# Mutating a nanobody against a Bacillota eL8/eL30/eS12/Gadd45 domain protein

The target is a ribosomal protein eL8/eL30/eS12/Gadd45 domain-containing protein from Bacillota.

Target sequence: MSKRDKVLSLIGLAMKAGKCVSGETMTESETKSGKAKFVIVAGDASENTKKKFGDMCKFYKVPFCFYGDKDTLGHAMGKEFRASLAILDEGFADGIQRELKNREDIA

Starting nanobody, numbered sequentially along the chain: EVQVVESGGGLVQPGGSLRLSCAASGFSFDSDFVIIGWYRQAPGNQHERVAIILANGNTKYPDSVKGRFTISRDNAKNTGYLQMNSLKSEDTAVYYCAALDMIGQPKPYWGQGTQVTVSS

This is the structural model for those sequences.
Amino acid sequence: MSKRDKVLSLIGLAMKAGKCVSGETMTESETKSGKAKFVIVAGDASENTKKKFGDMCKFYKVPFCFYGDKDTLGHAMGKEFRASLAILDEGFADGIQRELKNREDIA
Amino acid sequence: EVQVVESGGGLVQPGGSLRLSCAASGFSFDSDFVIIGWYRQAPGNQHERVAIILANGNTKYPDSVKGRFTISRDNAKNTGYLQMNSLKSEDTAVYYCAALDMIGQPKPYWGQGTQVTVSS
Repeated sequence: MSKRDKVLSLIGLAMKAGKCVSGETMTESETKSGKAKFVIVAGDASENTKKKFGDMCKFYKVPFCFYGDKDTLGHAMGKEFRASLAILDEGFADGIQRELKNREDIA
Repeated sequence: EVQVVESGGGLVQPGGSLRLSCAASGFSFDSDFVIIGWYRQAPGNQHERVAIILANGNTKYPDSVKGRFTISRDNAKNTGYLQMNSLKSEDTAVYYCAALDMIGQPKPYWGQGTQVTVSS
């Protein structure tokens, strides 16, 4: 790996630690239950999916972002395509948000 | 629609100054996840990043402009700035603003560019 995406790396570590769920049903469930600390939705998710999770995260006051694509998110977690995921641990959630704020590769 | 529009370019003599502006619409700079960068391209050259302000507020510059260029932003006005001092003929280029808000947009938005010409 010549260049690491630290956000994707942290997602993978959270999955290995049992602190990440993925897929629409699980992500929705953990967002509504208050266990989700940060939600990530793939940038190439359908408009319906983006609206659903955006509205849901705003209502339940869960921070969220659009990041990557379904292929790269799935691969980071050892899965196939994944449109959404929830980070269940504040430490991982905080670390991911810090890496997002440190990103300098616009173009 | 999300738009980013540059302004403030023009013709200036060597040693002069210009202030470029980057006005955004369709998303807010008040997000904790907004990154703004300034890039330039002269004919026959590749894009060069000349300034970036990260979401955490840190700024970075290449050696070619360090000490002469300053990036800043005014979140209340939804506007980024590039102050360019001690301009040289080598700074002649089209300057582009790029902005990214990780909340709600998966990739950066680019302006159409503003020409800066440094000539006697």

All structures and effects on binding here are computed rather than measured, reflecting how a prediction model judges the interface.

## F33Q/I35Q/G104I

This variant is computed to be unfavorable relative to the starting design, our incumbent. In the binder's CDR1, F33 rests against target Q97, L100 and K101, and I35 against target R103 and I106, while G104 in CDR3 only grazes target F66. The variant cannot be placed reliably on the target. Two glutamines may sacrifice useful nonpolar surface, but the added isoleucine could also be responsible.

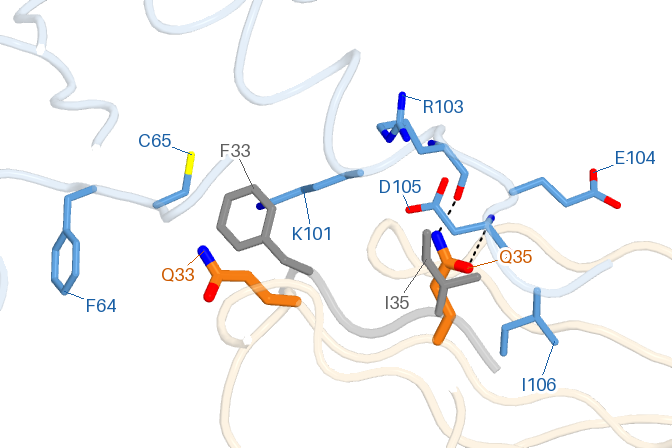
I35Q and F33Q, with old side chains in gray, new ones in orange, and target residues including K101, R103 and I106 in blue. Throughout, dashed lines are the polar contacts of just the one model drawn; the discussion ignores those that don't recur across predictions.

## D32E/I35D/P108V

The predicted effect is negative. Binder D32 just brushes target K101, whereas binder I35 and P108 both lean on target I106. No dependable docking emerges for the variant. A carboxylate beside that isoleucine is a plausible culprit, though the mutations cannot be separated.

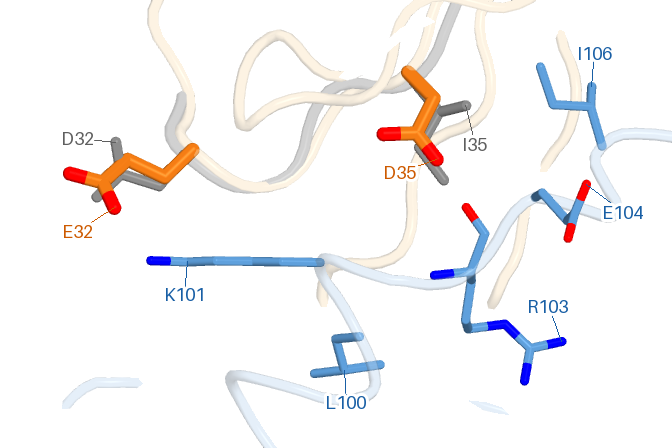
I35D and D32E, overlaid on the incumbent's pose near target K101, R103 and I106.

## M102P

Proline here is predicted to destabilize the complex. In CDR3, M102 makes a main-chain hydrogen bond with target F66 and lies against target Y67, L100 and R103. Proline has no amide hydrogen, restricts the backbone and lacks methionine's reach, any of which could explain why the binding mode becomes uncertain.

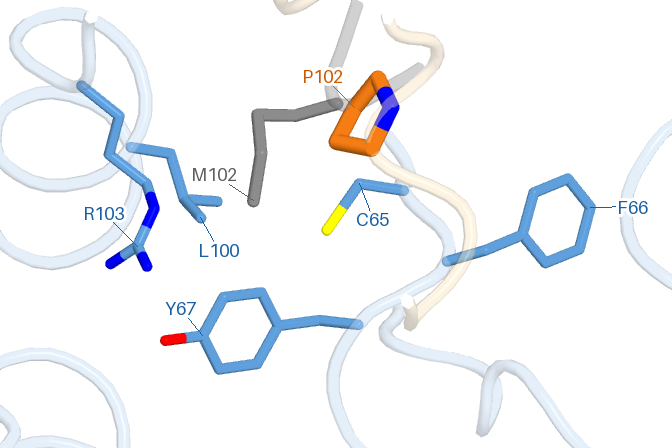
M102P among target F66, Y67, L100 and R103.

## F33Q/I52L/A55W

The combination is predicted to be deleterious. Besides removing the binder's F33 ring, it alters CDR2, where I52 touches target E104 and I106, and A55 hydrogen-bonds to target K101 backbone to backbone. Tryptophan may crowd that close approach, but the variant's placement is too doubtful to tell.

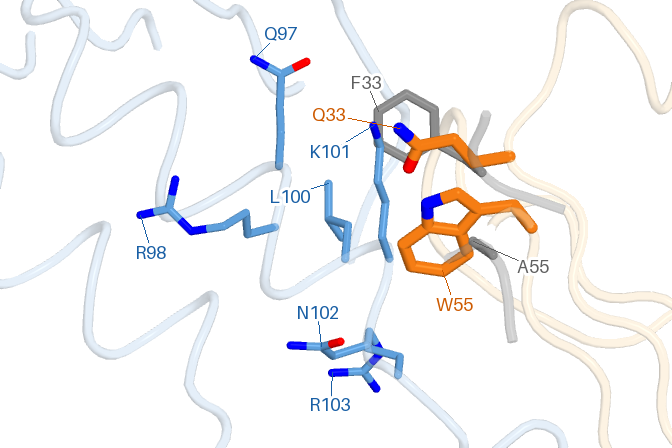
F33Q and A55W, superposed on the incumbent's pose beside target Q97, L100, K101 and N102.

## G104P

This mutation is computed to be unfavorable. Binder G104 hardly meets target F66, so lost contacts do not explain why the model no longer settles on an arrangement. Perhaps CDR3 needs a backbone conformation that proline forbids.

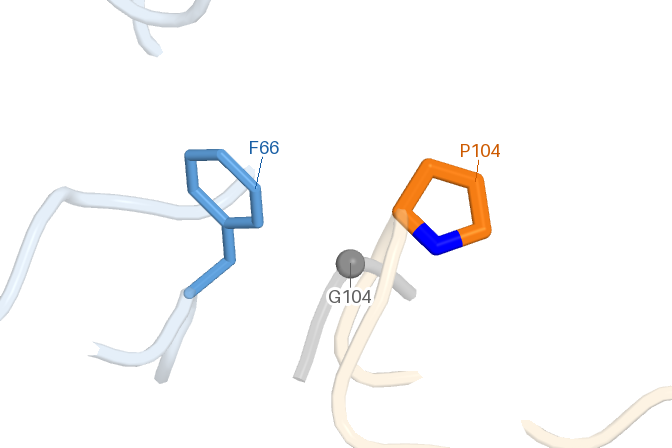
G104P, laid onto the incumbent's pose next to target F66.

## N56D

The predicted effect of N56D is negative. Binder N56, in CDR2, hydrogen-bonds to target N102 and, through its main chain, to target K101. Aspartate keeps the shape but trades a side-chain donor for a charge. That suggests the neutral amide matters, although there are no trustworthy new contacts to inspect.

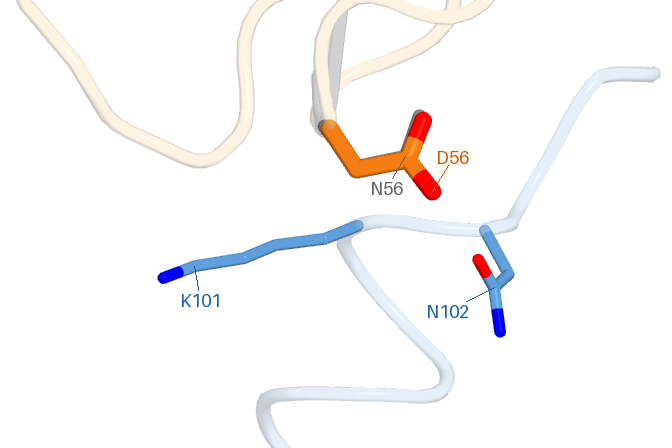
N56D, overlaid on the incumbent's pose with target K101 and N102.

## D32W/F33Y/P108F

Together these are predicted to destabilize the complex. All three enlarge binder side chains, at 32 and 33 near target K101 and at 108 against target I106. The extra aromatic bulk may not fit, but with the docking unresolved, no single clash can be blamed.

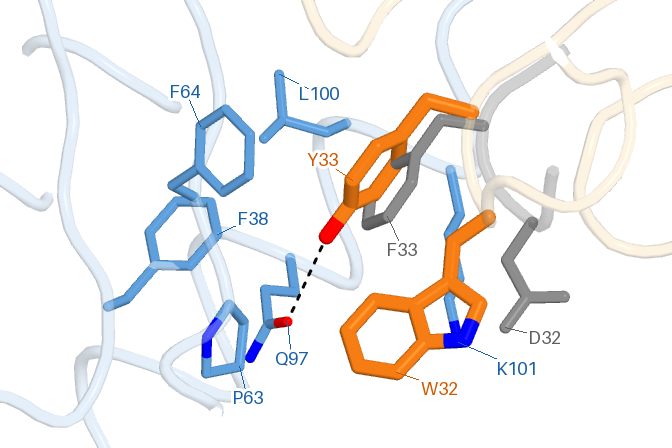
F33Y and D32W with target F38, Q97, L100 and K101.

## I52F/A55Q/N56H

This variant is computed to be unfavorable. It remodels the CDR2 surface facing target K101, N102, E104 and I106, and yields no convincing complex. Larger side chains could disturb the main-chain bonds that binder residues 55 and 56 make with target K101.

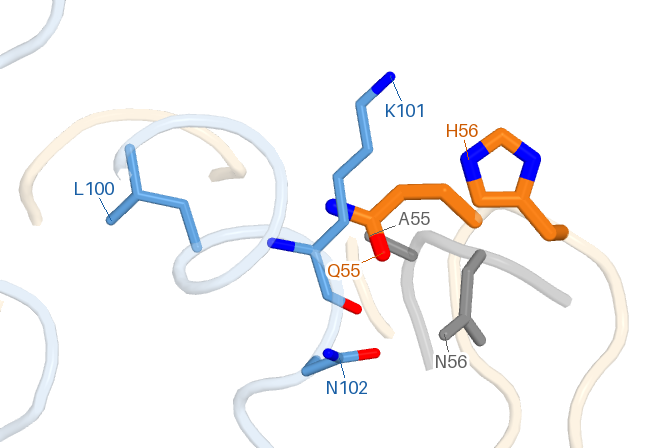
N56H and A55Q, superposed on the incumbent's pose near target L100, K101 and N102.

## P108M

Methionine at 108 is predicted to be deleterious. The binder's proline sits against target I106, and without it the nanobody's position is poorly defined. Since methionine is also nonpolar, the ring's compact shape or its restraint on CDR3 may be what counts.

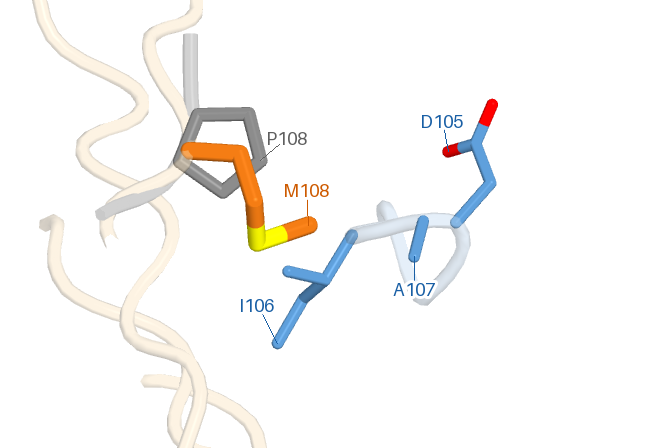
P108M, laid onto the incumbent's pose beside target D105, I106 and A107.

## D32K/F33Y/A55V

The predicted effect is negative. All three binder positions border target K101, and the variant finds no reliable fit. Lysine could repel that residue, tyrosine's hydroxyl might lack room, and branched valine might hinder the backbone approach; none is tested alone.

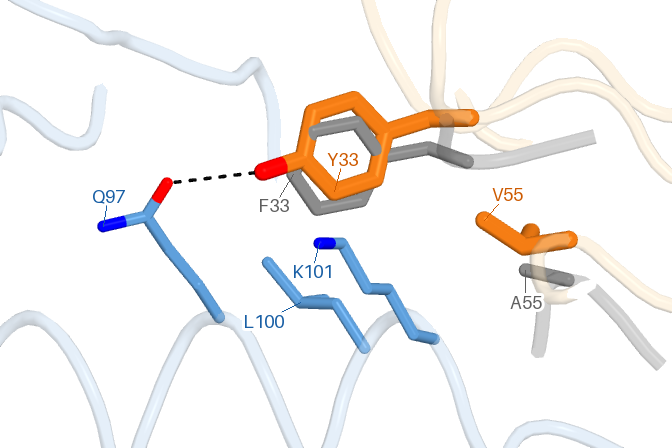
F33Y and A55V with target Q97, L100 and K101.

## P108D

Aspartate at 108 is computed to be unfavorable, so the starting design remains the incumbent. A charge replaces the ring that touches target I106, and the docking is again uncertain. With methionine also disfavored, losing proline itself is the simplest shared explanation.

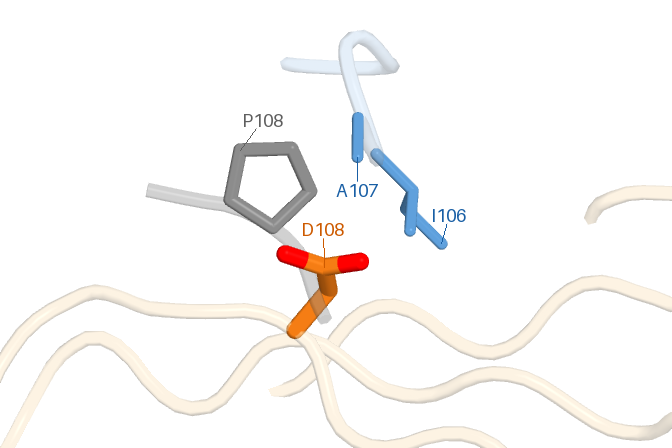
P108D beside target I106 and A107.

## I103M

I103M is predicted to stabilize the complex greatly and becomes the incumbent. In CDR3, isoleucine touches target C65, whereas methionine reaches target F38 and Q97. Its unbranched, flexible chain may let the loop seat better.

The interface shifts elsewhere too. Binder G104 gains a main-chain hydrogen bond with target F64, and framework Y39 meets target I106. Meanwhile, binder F33 leaves target L100, binder M102 leaves target Y67, and binder A55 loses its backbone bond to target K101.

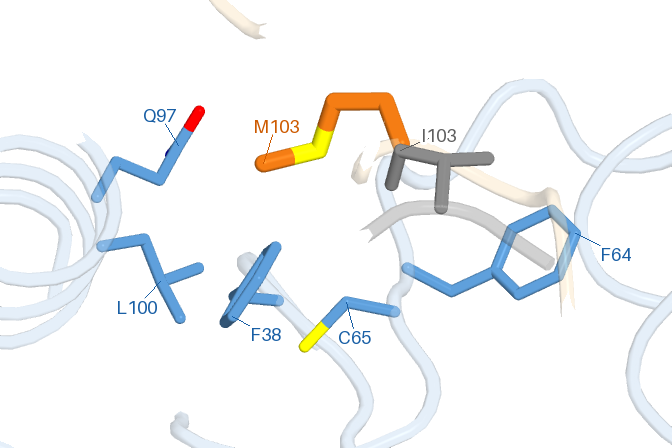
I103M among target F38, F64, C65 and Q97.

## D32Q

This mutation is predicted to be beneficial and is carried forward with I103M. In the I103M design, binder D32 forms a salt bridge with target K101; glutamine instead hydrogen-bonds to the lysine and lies along it. Binder F33 now contacts target F38 and L100, and binder A55 recovers its backbone bond.

In exchange, the binder gives up the contacts of Y39 with target I106 and M103 with target F38, plus the bond from G104 to target F64. A longer, neutral side chain apparently suits the packing around K101 better than a short, charged one.

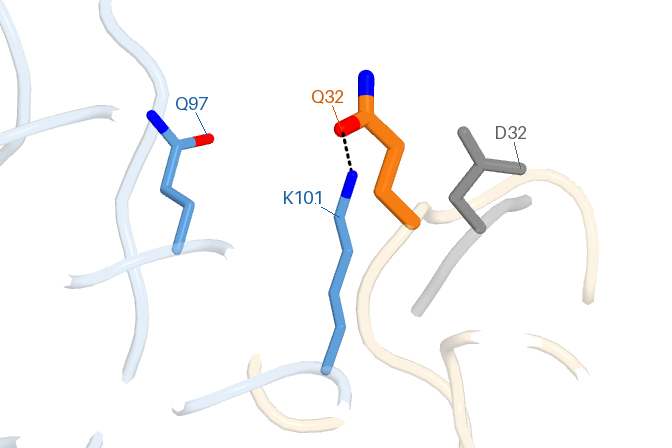
D32Q with target Q97 and K101.

## G104K

Lysine at 104 is predicted to be neutral, and the incumbent stays. Like the binder's glycine, it only skims target F66. The position appears to have room for a long side chain without gaining anything from it.

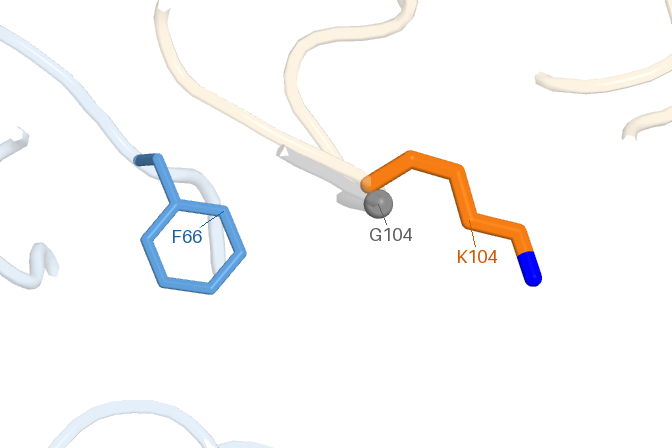
G104K next to target F66.

## M102W

Tryptophan here is computed to be strongly unfavorable. It keeps the backbone bond to target F66 and the contacts with target L100 and R103, while exchanging target C65 for Y67. Binder A55, however, loses its main-chain bond to target K101. The broad indole may nudge the nanobody out of position, but these modest changes do not fully explain so large a penalty.

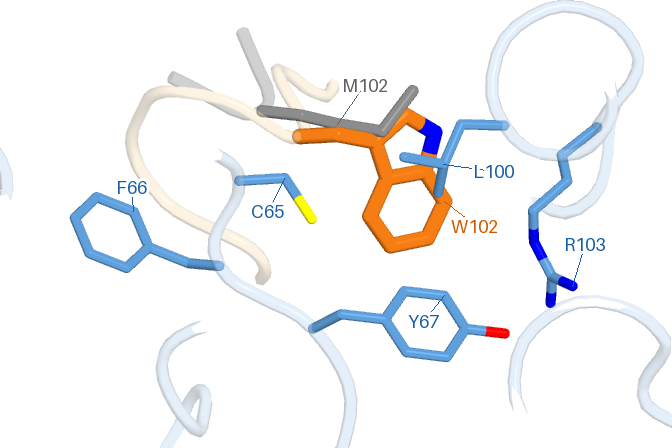
M102W among target C65, F66, Y67, L100 and R103.

## N56Q/P106D/P108M

The predicted effect is strongly negative. In the incumbent, binder N56 hydrogen-bonds to target K101 and N102, binder P106 nestles against target G43 and F66, and binder P108 meets target I106. The variant has no credible placement. Lengthening the amide and removing two prolines could unsettle both CDR2 and CDR3; only P108M has been tried alone, unfavorably, in the starting design.

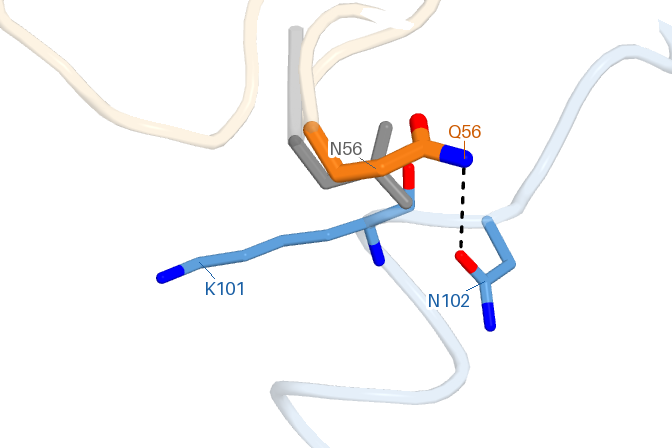
N56Q with target K101 and N102.

## T59I/M102Y/G104K

This variant is predicted to be beneficial and becomes the incumbent. Binder Y102 keeps the backbone bond to target F66, lies against target Y67, L100 and R103, and adds a hydrogen bond to R103. Binder residue 59 has no persistent target contact before or after, and K104 only grazes target F66. Binder Y39 gains contact with target A107, as does binder P106 with target Y67, while binder Q32 loses its hydrogen bond to target K101.

Tyrosine is a tempting explanation, since it is narrower than tryptophan, makes a bond tryptophan does not, and comes with a lysine that is neutral alone. Still, no variant separates it from its companions, so the gain belongs to the combination.

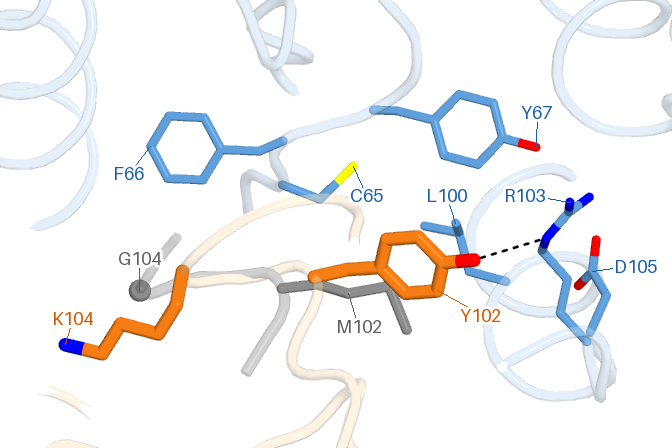
M102Y and G104K with target F66, Y67, L100 and R103.

## D32Q/T59I/M102Y/I103M/G104K

The best design overall carries these mutations. It is predicted to bind far better than the starting nanobody, with a confidently modelled interface.

Final sequence: EVQVVESGGGLVQPGGSLRLSCAASGFSFDSQFVIIGWYRQAPGNQHERVAIILANGNIKYPDSVKGRFTISRDNAKNTGYLQMNSLKSEDTAVYYCAALDYMKQPKPYWGQGTQVTVSS

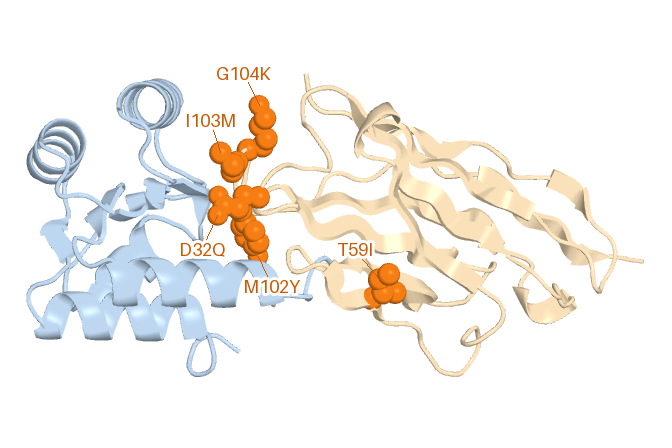
The whole final complex, with the target pale blue, the binder pale orange and side chains that differ from the start as orange spheres.

Along the target's F64–Y67 strand, the predictions favor a CDR3 that keeps the main-chain bond from residue 102 to target F66. Methionine at binder 103, which ends up against target F64, is the clearest single gain. Binder 102 accommodates methionine or, in the combination tested, tyrosine, and binder 104 accepts glycine or lysine.

Around target Q97–N102, they favor neutral amides at binder 32 and 56, with Q32 finally hydrogen-bonding to target Q97. Binder F33 and the small A55 are worth keeping, although they are only ever changed in combinations. Farther along, binder I35, Y39, P108 and W110 supply nonpolar surface for target I106 and A107, while binder R49 and K60, never mutated, form salt bridges with target E104.

In the binder, the predictions argue against proline at 102 or 104, tryptophan at 102, aspartate at 56, and giving up the proline at 108.